# Side-chain requirements of a minibinder against lumazine synthase

The target was 6,7-dimethyl-8-ribityllumazine synthase, an enzyme of riboflavin biosynthesis. The site considered here was formed by several helices, a short strand and the adjoining loops, and it presented a mixture of hydrophobic, polar and charged side chains.

Target sequence: MGKGIDLTAVDGTGLRIGLIKTRWNAHITDSLFTRCKDALIDSNIREEDIVVIEVPGAYELPLAAKHLIDTGKVDAVIPLGCLIKGETMHFEYIAEAITQGIMRLNLDTGIPVVFGVLTVFTEEQAIVRSTDDHNHGYEWGITAVEMALLRHSK

Starting sequence of the helical, 69-residue minibinder: SSDWEEVYSAAVMTVQAYPNGGVDGAIETLRKYLEQFDEDTRKALVELMIDIAKKFGLDEKLLKFAEEQ

Each design was made by mutating the best design up to that point, called the reference, and was then compared with it. All structures and outcomes were computational predictions, and none was verified by experiment.

## The first helix and the region around the third

The first design carried V12Y, in the binder's first helix, and the predicted outcome for binding was a decline. Neither it nor the starting design could be placed reliably on the target, so the cost of exchanging a compact valine for a large aromatic ring could not be traced to any contact.

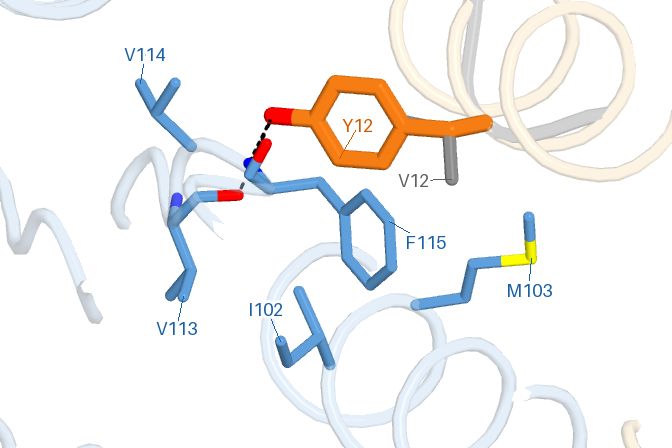
The V12Y mutation near target Ile102, Met103 and Phe115, with the old binder laid onto the new pose, the old side chain in gray, the new in orange and target residues in blue. Only one of the repeated predictions is pictured each time, with dashes for its possible hydrogen bonds; only those that persist from model to model count as bonds in the text.

When V15I was tested, it came out behind the reference in predicted binding. Isoleucine added just one carbon to this first-helix side chain, but the binder's position remained uncertain and offered no explanation. Val15 was kept.

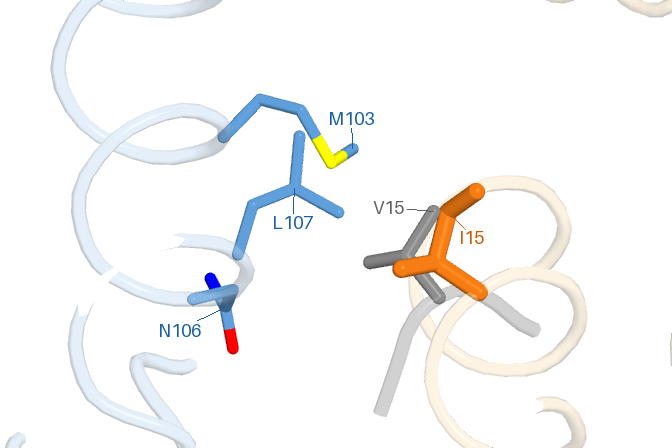
The V15I mutation, shown with target Met103, Asn106 and Leu107.

With L58A, in the loop after the binder's third helix, contact with the target was expected to weaken. The mutation removed most of a hydrophobic side chain, although without a dependable model of the complex it was unclear what that side chain had been touching.

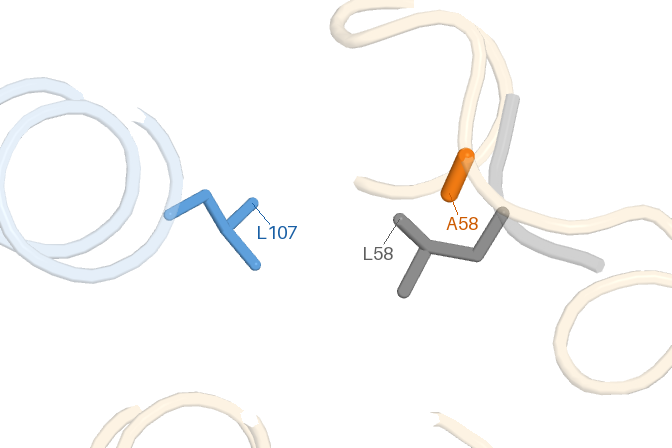
The L58A mutation beside target Leu107.

The third helix then received K55S, and the computed result was a decline in binding. A long, positively charged side chain gave way to a short, neutral one. Either reach or charge might have mattered, but the binding mode was still unresolved.

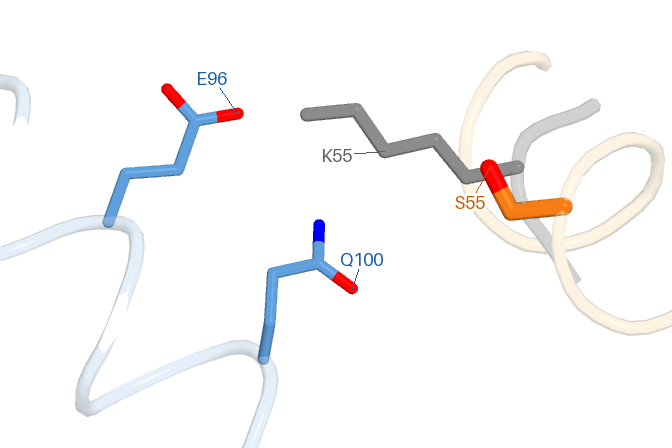
The K55S mutation, shown with target Glu96 and Gln100.

The Y8L design was predicted to come out about level with the reference. It did adopt a defined position, in which Leu8 of the binder's first helix lay against target Phe115 and Thr119. An aliphatic side chain therefore seemed acceptable there, but it brought no clear advantage, and Tyr8 was retained.

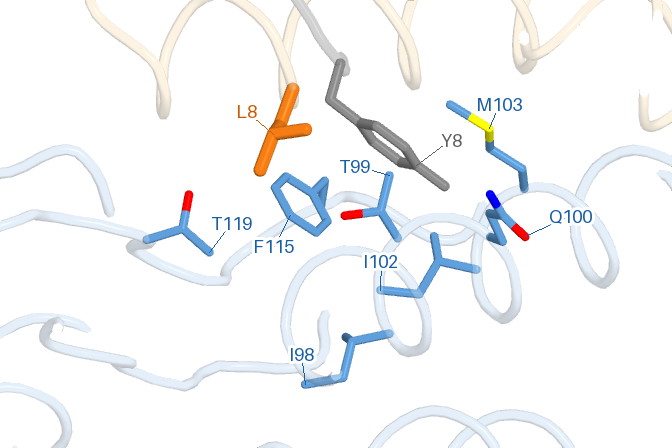
The Y8L mutation among target Thr99, Ile102, Phe115 and Thr119.

When Y8F/K55T/L58M was applied, the modelled association weakened. The binder lost a hydroxyl at position 8 and a charge at position 55, and took a more flexible side chain at position 58. No reliable complex emerged, and the effects could not be separated. The starting design remained the reference.

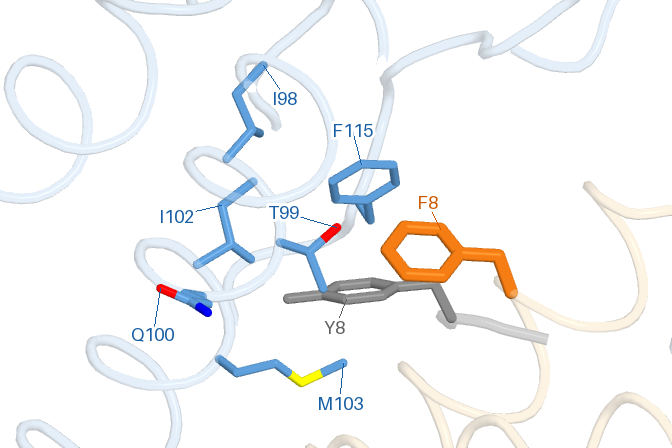
The Y8F mutation among target Thr99, Ile102, Met103 and Phe115.

## The far end of the first helix and the neighbouring surface

The next mutation was N20L, at the end of the binder's first helix, and the predicted outcome was an improvement in binding. The binder now took up a well-defined position, with Leu20 resting against target Leu150, Arg151 and Lys154. Leucine probably suited this patch better than a polar asparagine because it could meet both the target leucine and the aliphatic stems of the basic residues. This design became the reference.

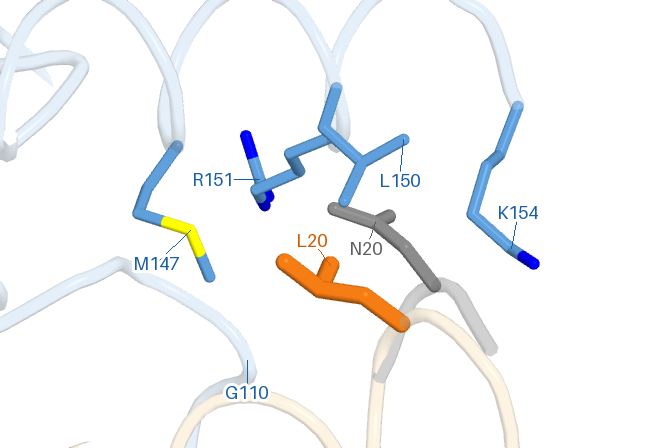
The N20L mutation near target Leu150, Arg151 and Lys154, with the old binder laid onto the new pose.

On testing, A17V came out ahead of the reference in computed binding. Binder Ala17 had made no consistent contact, whereas Val17 grazed target Met147, and binder Met13, one helical turn away, also settled against that methionine. Since the valine's own contact was so light, some of the benefit may have come from better seating of the first helix. The mutation was carried forward.

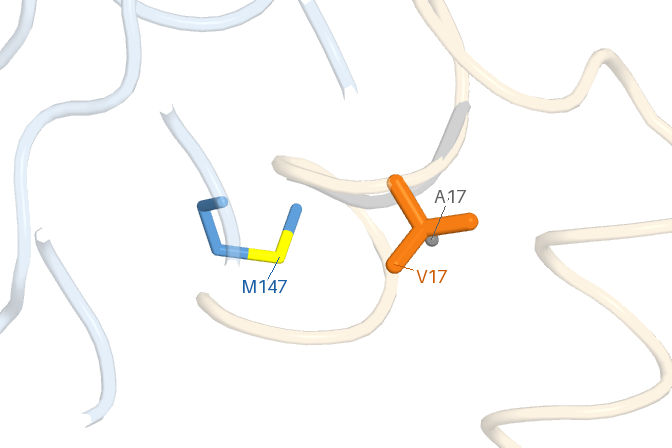
The A17V mutation beside target Met147.

When V12W/Q16W/F56L was applied, contact with the target was predicted to weaken sharply, and the binder could no longer be placed with confidence. In the reference, binder Val12 had lain against target Met103 and Phe115. Binder Gln16 had fitted among target Asn106, Pro112 and Met147, hydrogen bonding to Asn106 and the Val113 backbone, while binder Phe56 had covered target Met103, Arg104 and Leu107 from the third helix. The tryptophans plausibly overcrowded a close-fitting surface, and leucine may have covered less than phenylalanine, but no single mutation could be blamed.

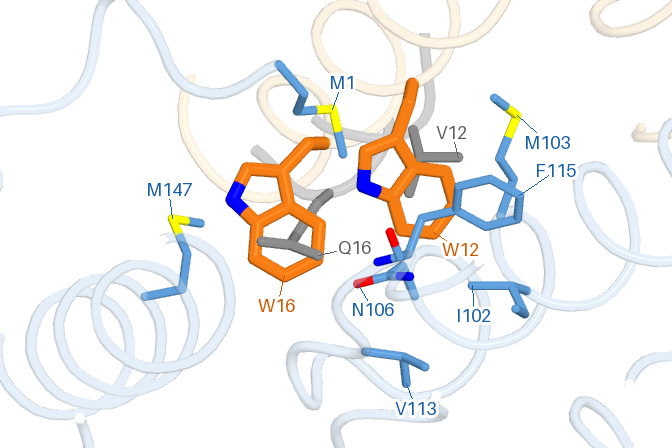
The Q16W and V12W mutations, shown with target Met103, Asn106, Phe115 and Met147.

A charge reversal, K55E, was made in the third helix, and the outcome was a large decline in predicted binding. Binder Lys55 had lain along target Gln100 and hydrogen bonded to it, whereas glutamate found no lasting partner. The shorter, acidic side chain could not donate such a bond and may also have been repelled by target Glu96. Together with the earlier serine result, this suggested that lysine's reach, and perhaps its charge, suited the position.

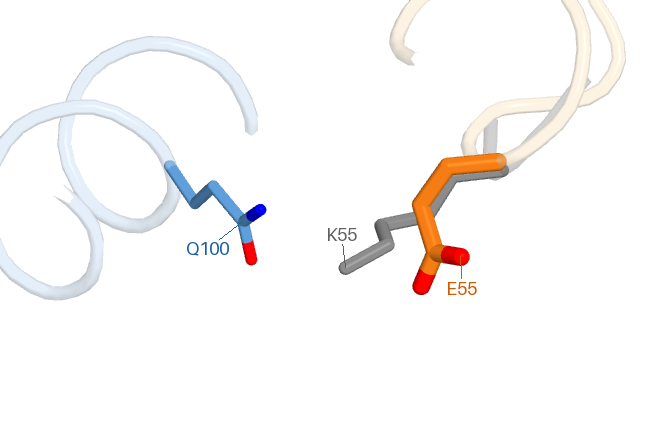
The K55E mutation beside target Gln100.

The Q16M design was predicted to finish ahead of the reference. Binder Met16 kept the glutamine's contacts with target Asn106, Pro112 and Met147 and also reached Val114, while giving up the hydrogen bonds to Asn106 and the Val113 backbone. Farther away, a backbone hydrogen bond between binder Glu5 and target Thr119 disappeared. An improvement despite these losses implied that this largely nonpolar recess preferred a flexible hydrophobic chain to an amide of similar size. The design became the new reference.

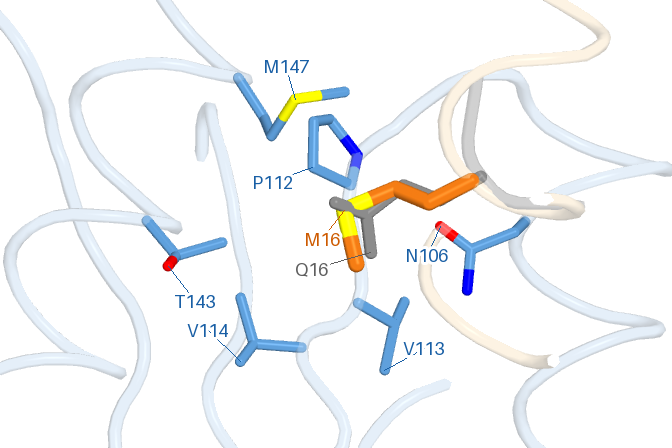
The Q16M mutation among target Asn106, Pro112, Val114 and Met147.

## Along the target helix from Glu96 to Leu107

With D51R in the binder's third helix, the strength of association was expected to remain essentially unchanged. Asp51 had had no regular partner on the target, whereas Arg51 formed a salt bridge with target Glu96, and the backbone hydrogen bond between binder Glu5 and target Thr119 returned. Surface ion pairs often repay little more than the cost of displacing water, which might explain the neutral result. The mutation was not adopted from this design.

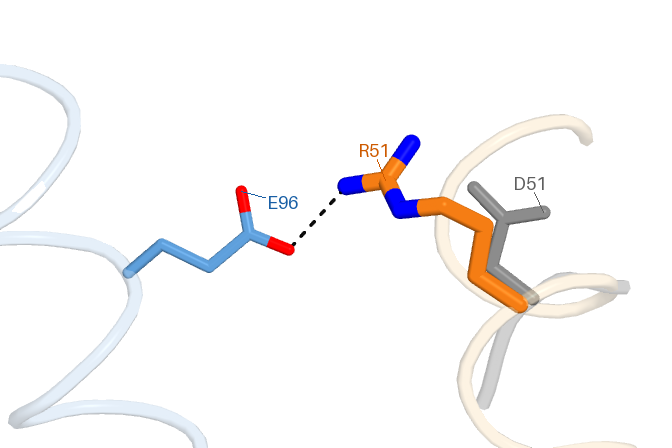
The D51R mutation beside target Glu96.

The first helix next received A11G/M16I/Y18S, and the computed outcome was a steep decline in binding, with no trustworthy placement of the binder. Previously, binder Ala11 had brushed target Met103, binder Met16 had filled the recess beside target Pro112, and binder Tyr18 had leaned on target Leu107. Glycine could have destabilised the helix, branched isoleucine could have fitted the recess poorly, and serine was probably too small to replace an aromatic ring. Their individual shares were unknown.

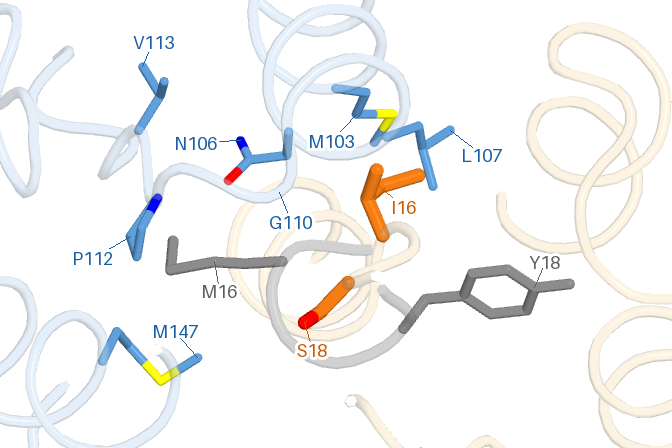
The M16I and Y18S mutations near target Asn106, Leu107, Pro112 and Met147, with the variant laid onto the earlier design's pose.

Tested alone, A11V fell behind the reference in predicted binding. Binder Val11 pressed more fully against target Met103 than alanine had, so additional contact was not in itself a benefit. The branched side chain may have crowded a narrow space or favoured the helix less, and Ala11 was kept.

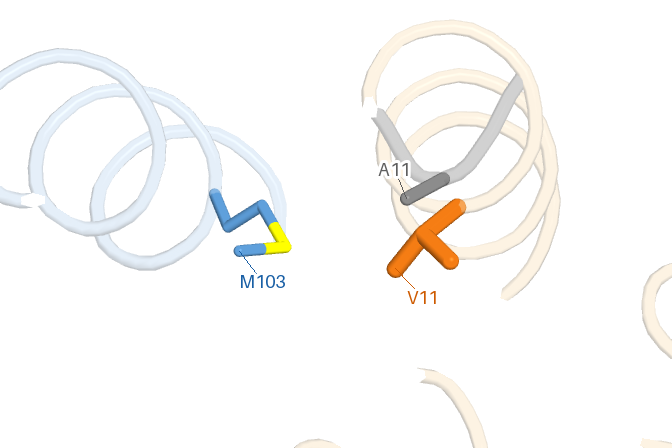
The A11V mutation beside target Met103.

When P19A/D51R/I52S was applied, contact with the target was predicted to strengthen. Binder Pro19 had touched target Gly110, whereas Ala19 lay against target Asn106 and Leu107. In the binder's third helix, Arg51 again paired with target Glu96, and Ser52 preserved the isoleucine's contact with target Met103. Elsewhere, binder Glu5 gained backbone hydrogen bonding with target Thr119 and binder Tyr8 reached target Glu96, while binder Met13 lost touch with target Thr143.

These distant changes suggested a small shift of the first helix, perhaps because alanine fits helical geometry better than proline. However, neither P19A nor I52S was tested separately, and D51R alone had been neutral, so the gain could be assigned only to the combination. All three mutations were carried forward.

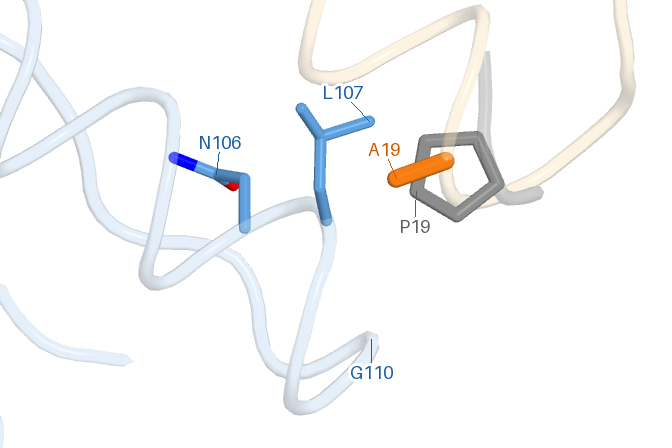
The P19A mutation, shown with target Asn106, Leu107 and Gly110.

## The amino terminus and the edges of the interface

The binder was then given D3W/E5A/Q36W, and the predicted outcome was no appreciable change in binding. Its Asp3, in the amino-terminal loop, had formed a salt bridge with target Arg129, whereas Trp3 found no stable contact. Binder Glu5 had also paired with Arg129, besides touching target Leu118 and hydrogen bonding to target His136. Ala5 lost these interactions but rested against Arg129 and kept the bond between its own backbone and that of target Thr119. In the binder's second helix, position 36 traded a glancing contact with target Lys3 for packing against target Met1. The salt bridges thus appeared dispensable, unless the new contacts had compensated for them, and the reference was retained.

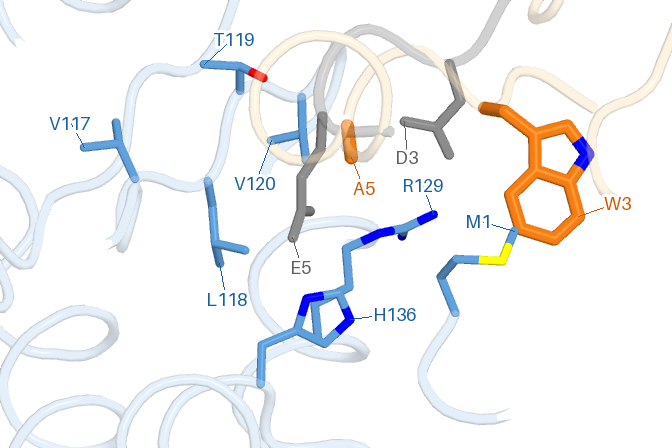
The E5A and D3W mutations near target Leu118, Thr119, Arg129 and His136.

When D3E was tested, it came out roughly level with the reference in modelled binding. The longer acid maintained the salt bridge with target Arg129, and binder Ser52 gained a hydrogen bond to target Gln100 without evident benefit. Position 3 seemed tolerant of substitution, and Asp3 stayed.

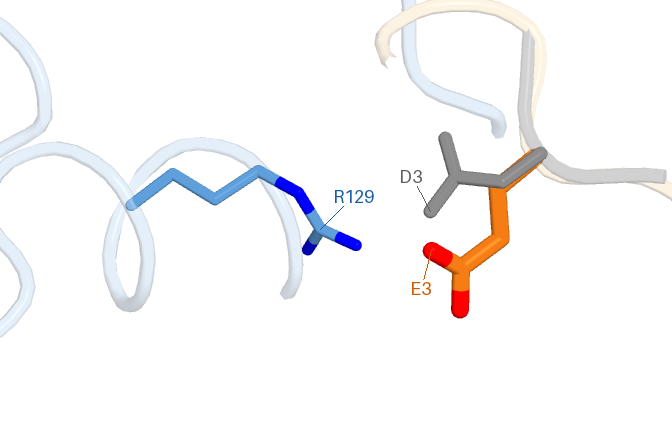
The D3E mutation beside target Arg129.

With L58W, the binder's hold on the target was expected to weaken. Tryptophan in this loop still met target Leu107, as leucine had, but binder Ala19 lost contact with target Asn106 and Leu107, and binder Lys55 no longer lay against target Gln100. The bulky ring may have wedged the neighbouring surfaces apart. Since alanine had also fared worse, albeit in the starting background, an intermediate size appeared preferable, and Leu58 was kept.

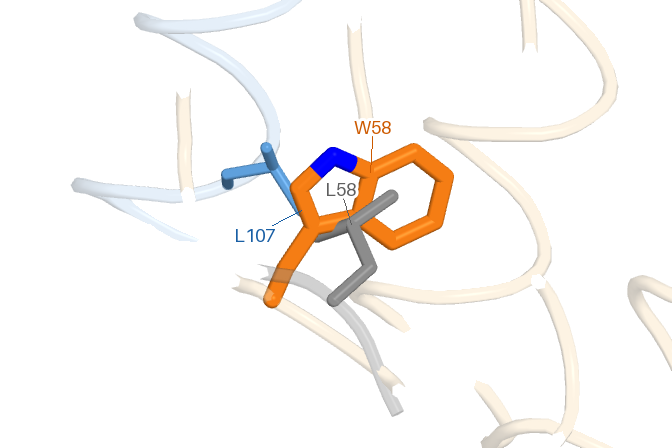
The L58W mutation beside target Leu107.

## The interface as a whole

The best design overall carried Q16M/A17V/P19A/N20L/D51R/I52S. Its predicted binding was far better than that of the starting design, and its interface was modelled with confidence.

Final sequence: SSDWEEVYSAAVMTVMVYALGGVDGAIETLRKYLEQFDEDTRKALVELMIRSAKKFGLDEKLLKFAEEQ

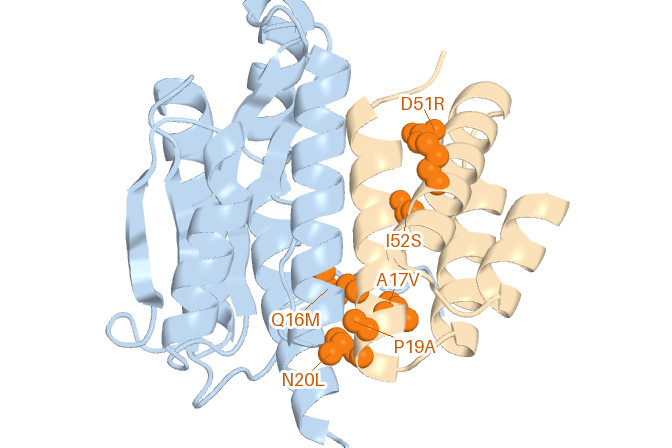
The whole final complex, with the target in pale blue, the binder in pale orange and the side chains that differ from the start as orange spheres.

The predictions favoured a binder whose first helix laid a continuous hydrophobic face along the target. At one end, binder Trp4 met target Phe91 and Phe121, followed by binder Tyr8 and Val12 around target Phe115, and binder Val15 against target Met103 and Leu107. The clearest individual gains lay at the other end, around target Met147. There the preferred binder residues were a flexible methionine at position 16, a valine at 17 and a leucine at 20 that extended to target Leu150 and Arg151.

From the binder's third helix and the following loop, the predictions favoured a long, basic lysine at position 55 beside target Gln100 and a medium-sized hydrophobic residue at 58 beside target Leu107, with binder Phe56 covering the surface between them. Binder Ala19, Arg51 and Ser52 were supported only as a set, and changes to peripheral salt bridges made little apparent difference. The features to avoid, on this computed evidence, were added bulk at binder positions 11, 12 and 15, polar amides at 16 and 20, a short or acidic residue at 55, and a very small or very large side chain at 58.